# Mutations in an antibody Fv against a head-tail adaptor

The target was the head-tail adaptor from Roseobacteraceae.

Target sequence: MTAPRLNRKLVLERKTELPDGAGGRSEGWQEVGTLWGEMTPRAGREVQGEGGALTRSGVRIIVRAAPAGSLARPRVQDRFASGTRRFEILAVQEEGPAARYLICTAEERASA

Starting Fv, numbered sequentially along each chain: VH: EVQLVQSGAEVKKPGSSVKVSCKASGGTFKNYAFSWVRQAPGQGLEWMGGINLFFDTTNYAQKFQGRVTITADESTSTAYMELSSLRSEDTAVYYCARVRDLSIFGGADSWGQGTLVTVSS VL: NFMLTQPHSVSESPGKTVTISCTRSSGGDEELSVYWYQQRPGSAPTTVIYRDDKRASGVPDRFSGSIDSSSNSASLTISGLKTEDEADYYCQSDDLSEETVVFGGGTKLTVL

Computed backbone of the complex, before any changes:
Amino acid sequence: MTAPRLNRKLVLERKTELPDGAGGRSEGWQEVGTLWGEMTPRAGREVQGEGGALTRSGVRIIVRAAPAGSLARPRVQDRFASGTRRFEILAVQEEGPAARYLICTAEERASA
Amino acid sequence: EVQLVQSGAEVKKPGSSVKVSCKASGGTFKNYAFSWVRQAPGQGLEWMGGINLFFDTTNYAQKFQGRVTITADESTSTAYMELSSLRSEDTAVYYCARVRDLSIFGGADSWGQGTLVTVSS
Amino acid sequence: NFMLTQPHSVSESPGKTVTISCTRSSGGDEELSVYWYQQRPGSAPTTVIYRDDKRASGVPDRFSGSIDSSSNSASLTISGLKTEDEADYYCQSDDLSEETVVFGGGTKLTVL
């Protein structure tokens, strides 16, 4: 695999629990940090699904690998943010024996 | 909030070396990067290099490759920059800066107070 | 491998608005991402803008940052100019391909 072009600015976000001010708890997103990544459409798909499937699209996001156990290493259920767009991480794989990069399989979500 | 406290001013002879320390307090040391930036009298900011404790990497500006060594001691939360073969044009204020960027170095979120190094015969 | 070009100096009267430009010398396929620092005479730099348009903690809202991708440039805008804003201002960006940092040459802001 040729070296990825890490040219997109992404914010890694992680779920956290927050008090809602009424004695309950709610889920929020905490910014973990900013990464640069390569984003490509999954499998070269060009045809949109009919009807309600148009709000989801698969993307492949490659970032530089943080060491295993690092807080800022992307994990399943984290998400990447790019402007107003959000991409939920579904799978994370190391790239090659050197493990210099992570390949994140992600899916765009319509809501914040 | 992190505070970066640097070692004191130094006067050096040409051909010698200087090692400047930068101690981080009041914040997390690991999972950050630390840059070293110098400023000669009346001049702009010049990046020398940095150490990324998040990726466990060290990078140097081409101009300083072979003369600068940047290290860190996590047990004391201290970063170091050593510049060898000093010349009069190395007279400058040397700053450390903490960087919170997960890819390379990014932008500083904290700056040390600076260390004046004067190289004169 | 690129340079960041800033005007050498700008001046403006108290209460007015000034804009300081920062132009990247070559258009890569990298997203432009810029940080802004203020340095008062005899002092260490302080961060005023991170990630293009985000104010650092304690920075007044009269400081704002923006990116213009079409011109490969960033801008720092200071409205309601005060005499305390007189300082040198530096932009900074990463060179991802060289894994290095680039500073602009700096802009001296004079408030008359």

All structures and binding effects described here were computed, not observed in experiments.

## Heavy S103M with light D29E, L96G and T100I

This mutant combined heavy S103M in CDR-H3, light D29E in CDR-L1, and light L96G and T100I in CDR-L3. Its parent, the starting Fv, could not be placed reliably on the target, so the old residues' contacts were unknown. When these mutations were put into the binder, predicted affinity fell. The mutant's placement was also uncertain, and no single mutation could be blamed.

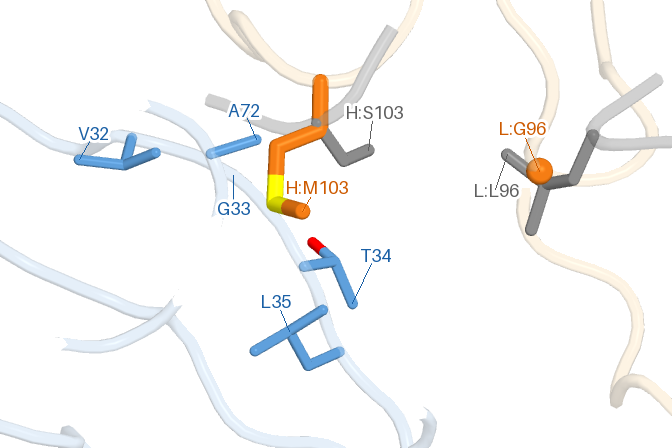
Heavy S103M and light L96G with target Val32 to Leu35 and Ala72, the parent laid onto the mutant's pose (old side chains gray, new ones orange, target residues blue). Here and below, any dashes link polar atoms that lie close in one sampled model; the text follows the consensus of the predictions, so the two can differ.

## Light S33Q

Light S33Q lengthened a polar CDR-L1 side chain whose partners were unknown. It rendered the binder less sticky toward the target in the prediction. Without a dependable model of either complex, the cause remained open.

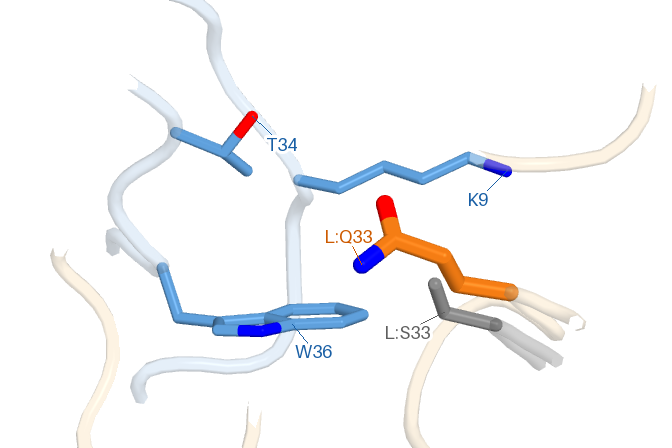
Light S33Q with target Lys9, Thr34 and Trp36.

## Light D52R

Light D52R reversed a charge in CDR-L2, again at a position without assigned contacts. The mutant's predicted affinity decreased. A preference for negative charge was plausible, although no trustworthy structure showed a partner for it.

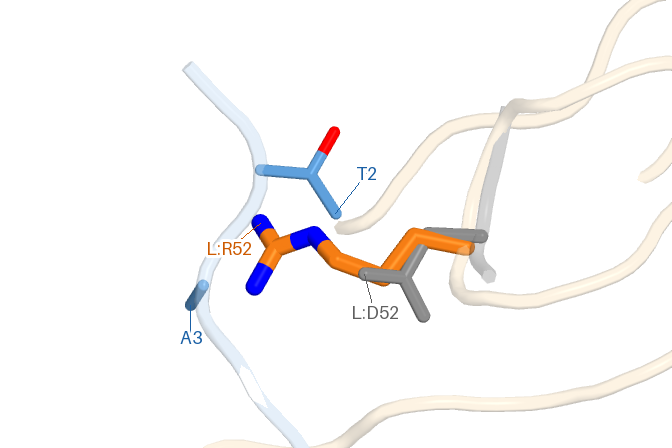
Light D52R with target Thr2 and Ala3, the parent laid onto the mutant's pose.

## Light D29E

Light D29E, now made alone, kept the charge in CDR-L1 and added one methylene group. What it did was reduce predicted binding. Neither complex was well defined, but the comparison suggested that length mattered here.

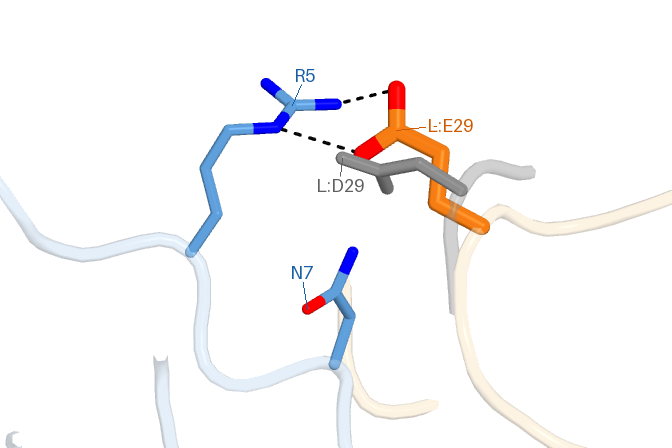
Light D29E with target Arg5 and Asn7.

## Heavy F54D and R100K with light L32T and D52F

Heavy F54D and R100K altered CDR-H2 and CDR-H3 of the same parent, while light L32T and D52F altered CDR-L1 and CDR-L2. When they were introduced together, predicted affinity fell. The binding mode stayed unresolved and offered no explanation, and the starting Fv remained the parent.

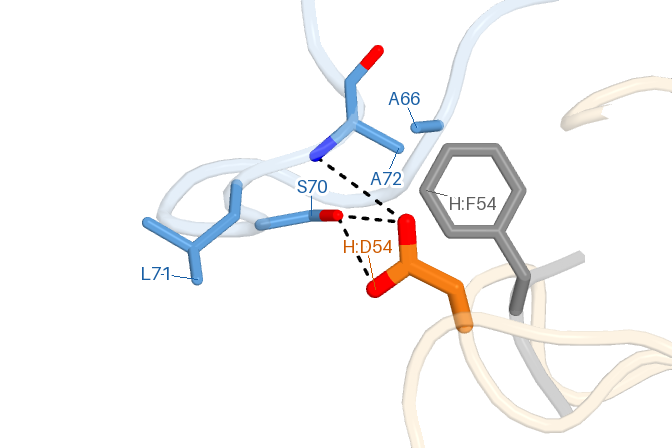
Heavy F54D with target Ala66, Ser70, Leu71 and Ala72.

## Light L96V

Light L96V replaced a CDR-L3 leucine, whose contacts were unknown, with the shorter, β-branched valine. In the prediction, this rendered the binder far stickier, and the mutant became the parent.

The Fv now adopted a well-defined position, with light Val96 resting against target Leu6 and Trp36. A compact hydrophobic side chain probably fitted this surface better than leucine, whereas the glycine tried earlier would have offered nothing to pack.

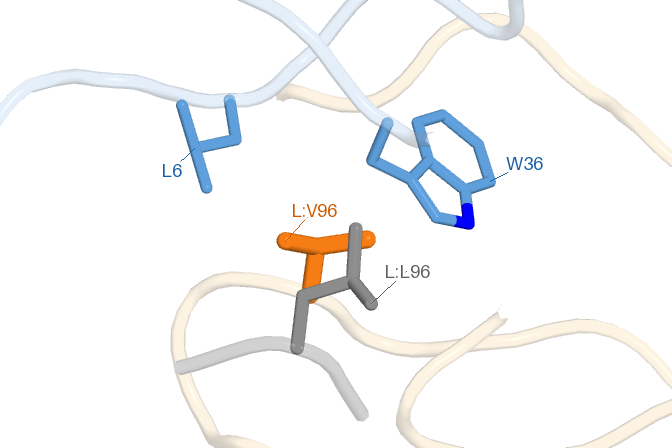
Light L96V with target Leu6 and Trp36.

## Heavy D101Y and S103Q with light E31R and D94L

Heavy D101Y replaced a CDR-H3 aspartate that lay against target Thr34, near the like charge of target Glu31. Heavy S103Q replaced a serine whose main chain hydrogen-bonded with that of target Thr34, and light D94L replaced a CDR-L3 aspartate that grazed target Trp36. Light E31R changed a CDR-L1 glutamate that formed a salt bridge with target Arg8, hydrogen-bonded to the target backbone at Asn7 and Lys9, and touched Trp36.

The mutant's predicted affinity decreased sharply, and its docking became uncertain. Repulsion between light Arg31 and target Arg8 was a likely contributor, but could not be separated from the other changes.

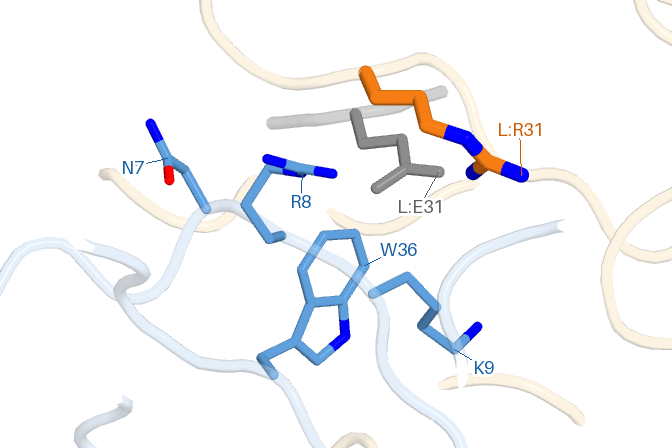
Light E31R with target Asn7, Arg8, Lys9 and Trp36, the mutant laid onto the parent's pose.

## Light E31I

Light E31I changed only the glutamate that engaged target Asn7, Arg8, Lys9 and Trp36. Its effect was to reduce predicted binding greatly, leaving no reliable complex. Isoleucine introduced no repelling charge, so losing the carboxylate's salt bridge and hydrogen bond was probably costly in itself.

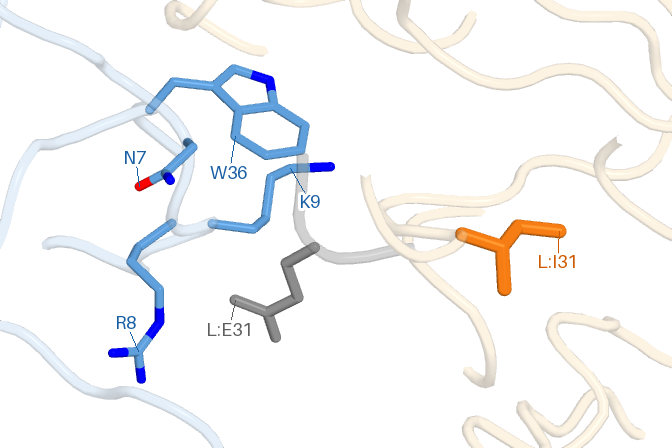
Light E31I with target Asn7, Arg8, Lys9 and Trp36, superimposed on the parent's pose.

## Light S33R

Light S33R replaced a serine that hydrogen-bonded to target Lys9 and lay against both Lys9 and Trp36. When arginine was put here, predicted affinity fell steeply, and the Fv lost its defined position. A long cationic side chain beside target Lys9 would be expected to repel it.

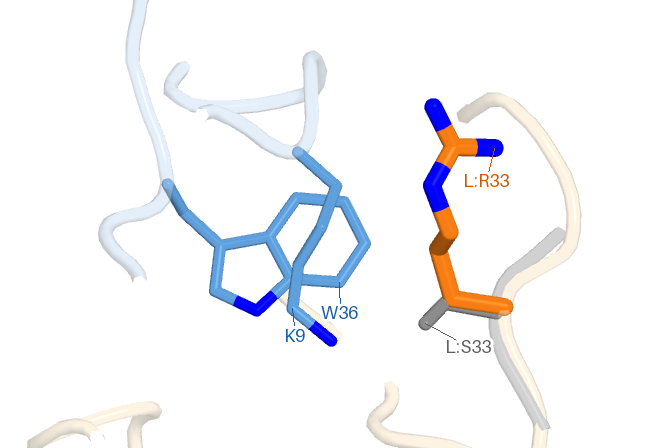
Light S33R with target Lys9 and Trp36, superimposed on the parent's pose.

## Light D29I

Light D29I removed the aspartate that formed a salt bridge with target Arg5. The mutation rendered the binder far less sticky in the prediction, and no dependable pose remained. Together with D29E, this suggested that the position needed both the charge and the short reach of aspartate.

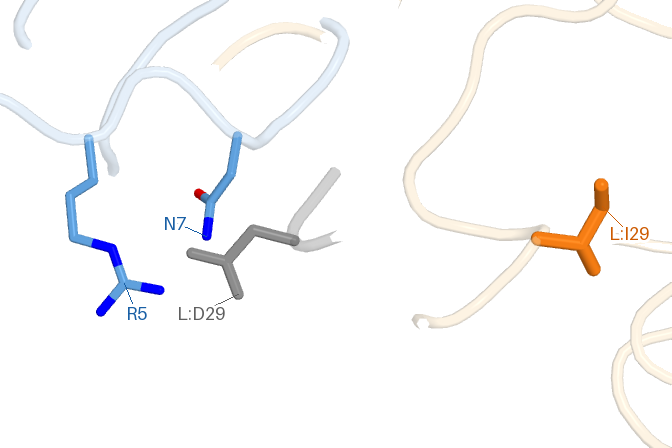
Light D29I with target Arg5 and Asn7, superimposed on the parent's pose.

## Heavy F54L with light D94V

Heavy F54L replaced a phenylalanine resting on the target loop residues Ala66 and Ala72, and light D94V replaced the aspartate at the edge of target Trp36. The mutant's predicted affinity increased greatly, and it became the parent.

Heavy Leu54 kept both alanine contacts and added target Pro67, while light Val94 packed against target Trp36. In CDR-L1, the backbones of light Asp29 and Leu32 gained hydrogen bonds to target Asn7 and Lys9, respectively, although light Ser33 lost its bond to Lys9. Both aliphatic residues plausibly suited their nonpolar surroundings, but their separate contributions were unknown.

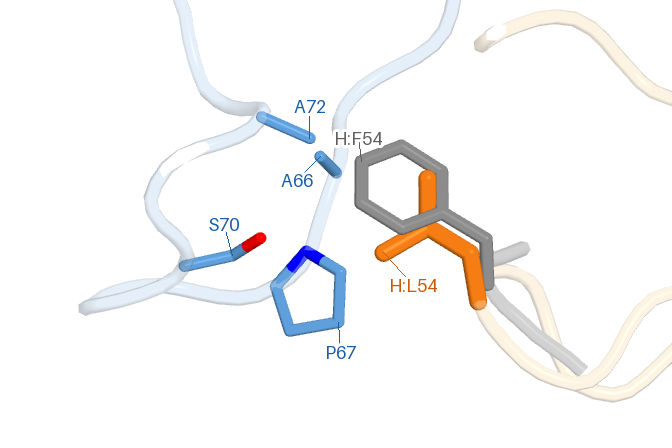
Heavy F54L with target Ala66, Pro67, Ser70 and Ala72.

## Heavy I104F with light E30G

Heavy I104F enlarged a CDR-H3 residue lying against target Arg64, and light E30G removed a CDR-L1 side chain at target Asn7. What the pair did was reduce predicted binding.

Heavy Phe104 still met target Arg64, but light Gly30 hardly reached target Asn7, and light Asp29 lost its hydrogen bond to that residue. Glycine may have loosened the loop, though the phenylalanine could also have been responsible.

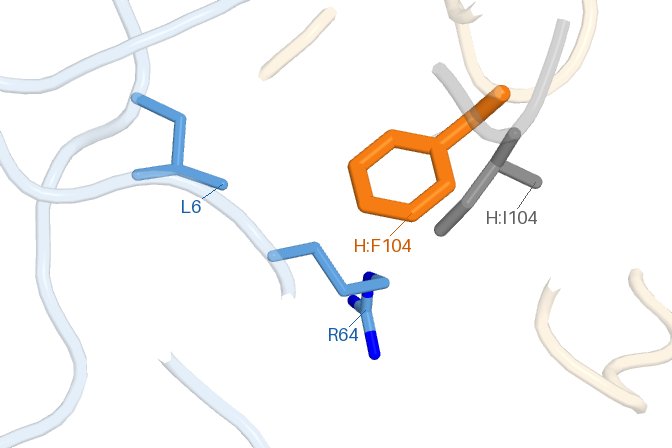
Heavy I104F with target Leu6 and Arg64.

## Heavy D101E with light D29E, S33N and V96L

Each of these conservative mutations enlarged a side chain. Heavy D101E changed a residue hydrogen-bonded to target Thr34, and light D29E changed the partner of target Arg5 and Asn7. Light S33N and V96L changed residues touching target Trp36, the latter also Leu6. When all were introduced, predicted affinity fell sharply.

Heavy Glu101 only brushed target Thr34, light Glu29 kept the salt bridge but lost the hydrogen bond, and light Leu96 lost target Leu6. Light Asn33 added contact with target Lys9. Extra length probably disturbed a close fit, in agreement with the single mutants at light positions 29 and 96.

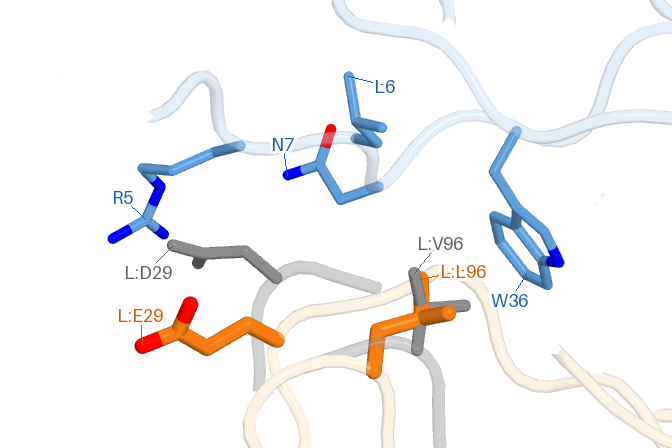
Light D29E and V96L with target Arg5, Leu6, Asn7 and Trp36.

## Heavy L54N with light D29I

Heavy L54N put a polar amide in place of the leucine on target Ala66, Pro67 and Ala72, while light D29I removed the acid paired with target Arg5. Together they rendered the binder far less sticky in the prediction, with no reliable placement. Because D29I had been very damaging alone, the result said little about heavy Asn54.

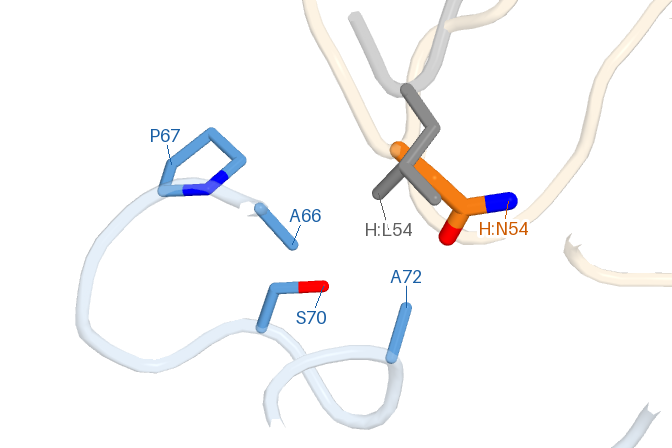
Heavy L54N with target Ala66, Pro67, Ser70 and Ala72.

## Light E31D and V94Y

Light E31D shortened the acid paired with target Arg8, and light V94Y replaced a valine on target Trp36. The mutant's predicted affinity was roughly maintained, and the parent was kept.

Light Asp31 reproduced the glutamate's contacts, suggesting that charge mattered more than length there. Light Tyr94 made no consistent contact, but gains elsewhere, including a salt bridge from light Glu30 to target Arg5, may have compensated.

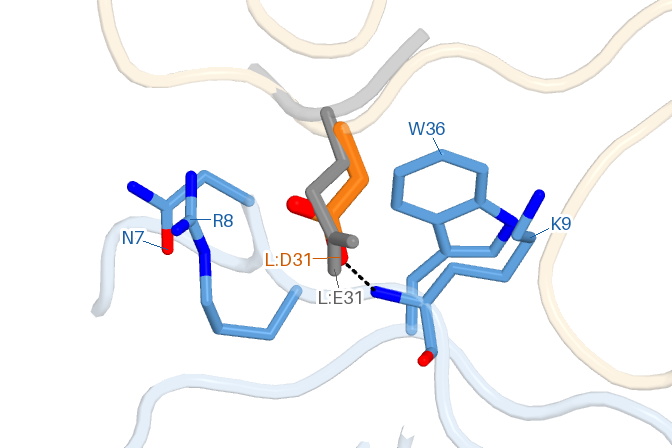
Light E31D with target Asn7, Arg8, Lys9 and Trp36.

## Light D52L

Light D52L replaced an aspartate that formed a salt bridge with target Lys9. Its effect was to reduce predicted binding.

Light Leu52 found no lasting partner. Target Lys9 gained hydrogen bonds from light Ser33 and Tyr35 and lost the one with light Leu32. These neutral partners apparently could not replace the charge, a reading consistent with D52R.

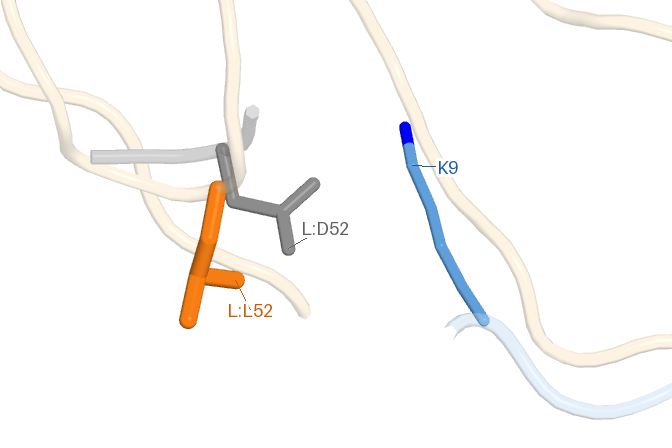
Light D52L with target Lys9.

## Heavy L102S and I104D with light E30N and S33L

Heavy L102S replaced a CDR-H3 leucine that touched target Leu12, Val32 to Leu35 and Ala72 and shared a main-chain hydrogen bond with Thr34. Heavy I104D, light E30N and light S33L changed residues lying against target Arg64, Asn7 and Trp36, respectively. When these were put into the binder, predicted affinity rose, and the mutant replaced the parent.

Heavy Asp104 formed a salt bridge with target Arg64. It also touched target Trp36, as did light Asn30, and the backbone of heavy Phe105 gained a hydrogen bond to that tryptophan. Light Leu33 covered target Lys9 and Trp36, suggesting that the earlier replacements there had suffered from polarity or charge more than size.

These gains apparently outweighed the disengagement of heavy Ser102 and the lost contacts of light Asp29 with target Asn7 and light Glu31 with target Trp36. No mutation could be credited individually.

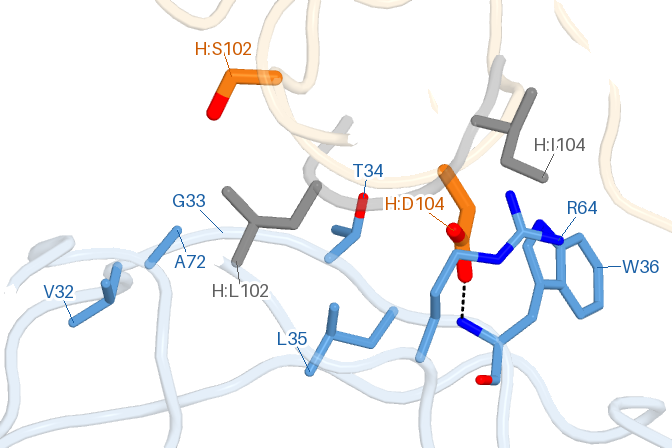
Heavy L102S and I104D with target Val32 to Trp36, Arg64 and Ala72.

## The final design and the target's preferences

This mutant ranked best overall and was predicted to bind far better than the starting Fv, with a confidently modelled interface. It carried heavy F54L, L102S and I104D and light E30N, S33L, D94V and L96V.

Final sequence: VH: EVQLVQSGAEVKKPGSSVKVSCKASGGTFKNYAFSWVRQAPGQGLEWMGGINLLFDTTNYAQKFQGRVTITADESTSTAYMELSSLRSEDTAVYYCARVRDSSDFGGADSWGQGTLVTVSS VL: NFMLTQPHSVSESPGKTVTISCTRSSGGDNELLVYWYQQRPGSAPTTVIYRDDKRASGVPDRFSGSIDSSSNSASLTISGLKTEDEADYYCQSVDVSEETVVFGGGTKLTVL

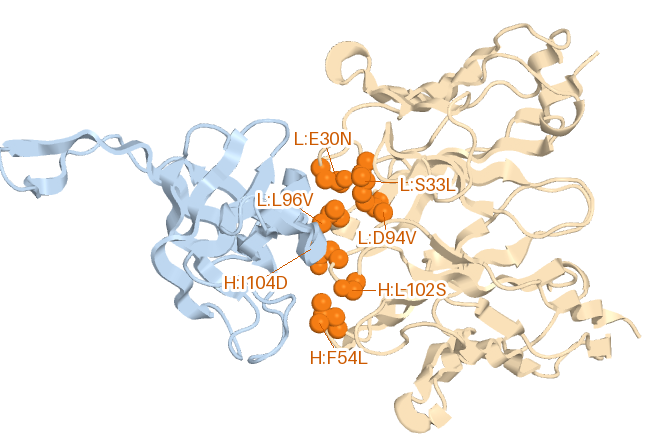
The final complex, with the target pale blue, the binder pale orange and the side chains that differ from the start as orange spheres.

The predictions favored acids opposite the target's basic residues: aspartate at light 29 for Arg5, glutamate or probably aspartate at light 31 for Arg8, and aspartate at light 52 for Lys9. In the final model, heavy Asp104 and light Glu99 also paired with target Arg64, and light Arg51 with target Glu31.

Around target Trp36, they favored aliphatic side chains, most clearly valine at light 96. Valine at light 94 and leucine at light 33 were supported only in combination with other mutations. So was leucine at heavy 54, which joined heavy Phe55 in covering the target loop around Ala66.

The predictions argued against arginine near target Arg8 and Lys9, hydrophobic replacements for the acids at light 29, 31 and 52, larger polar residues at light 33, and even one extra methylene group at light 29 or 96.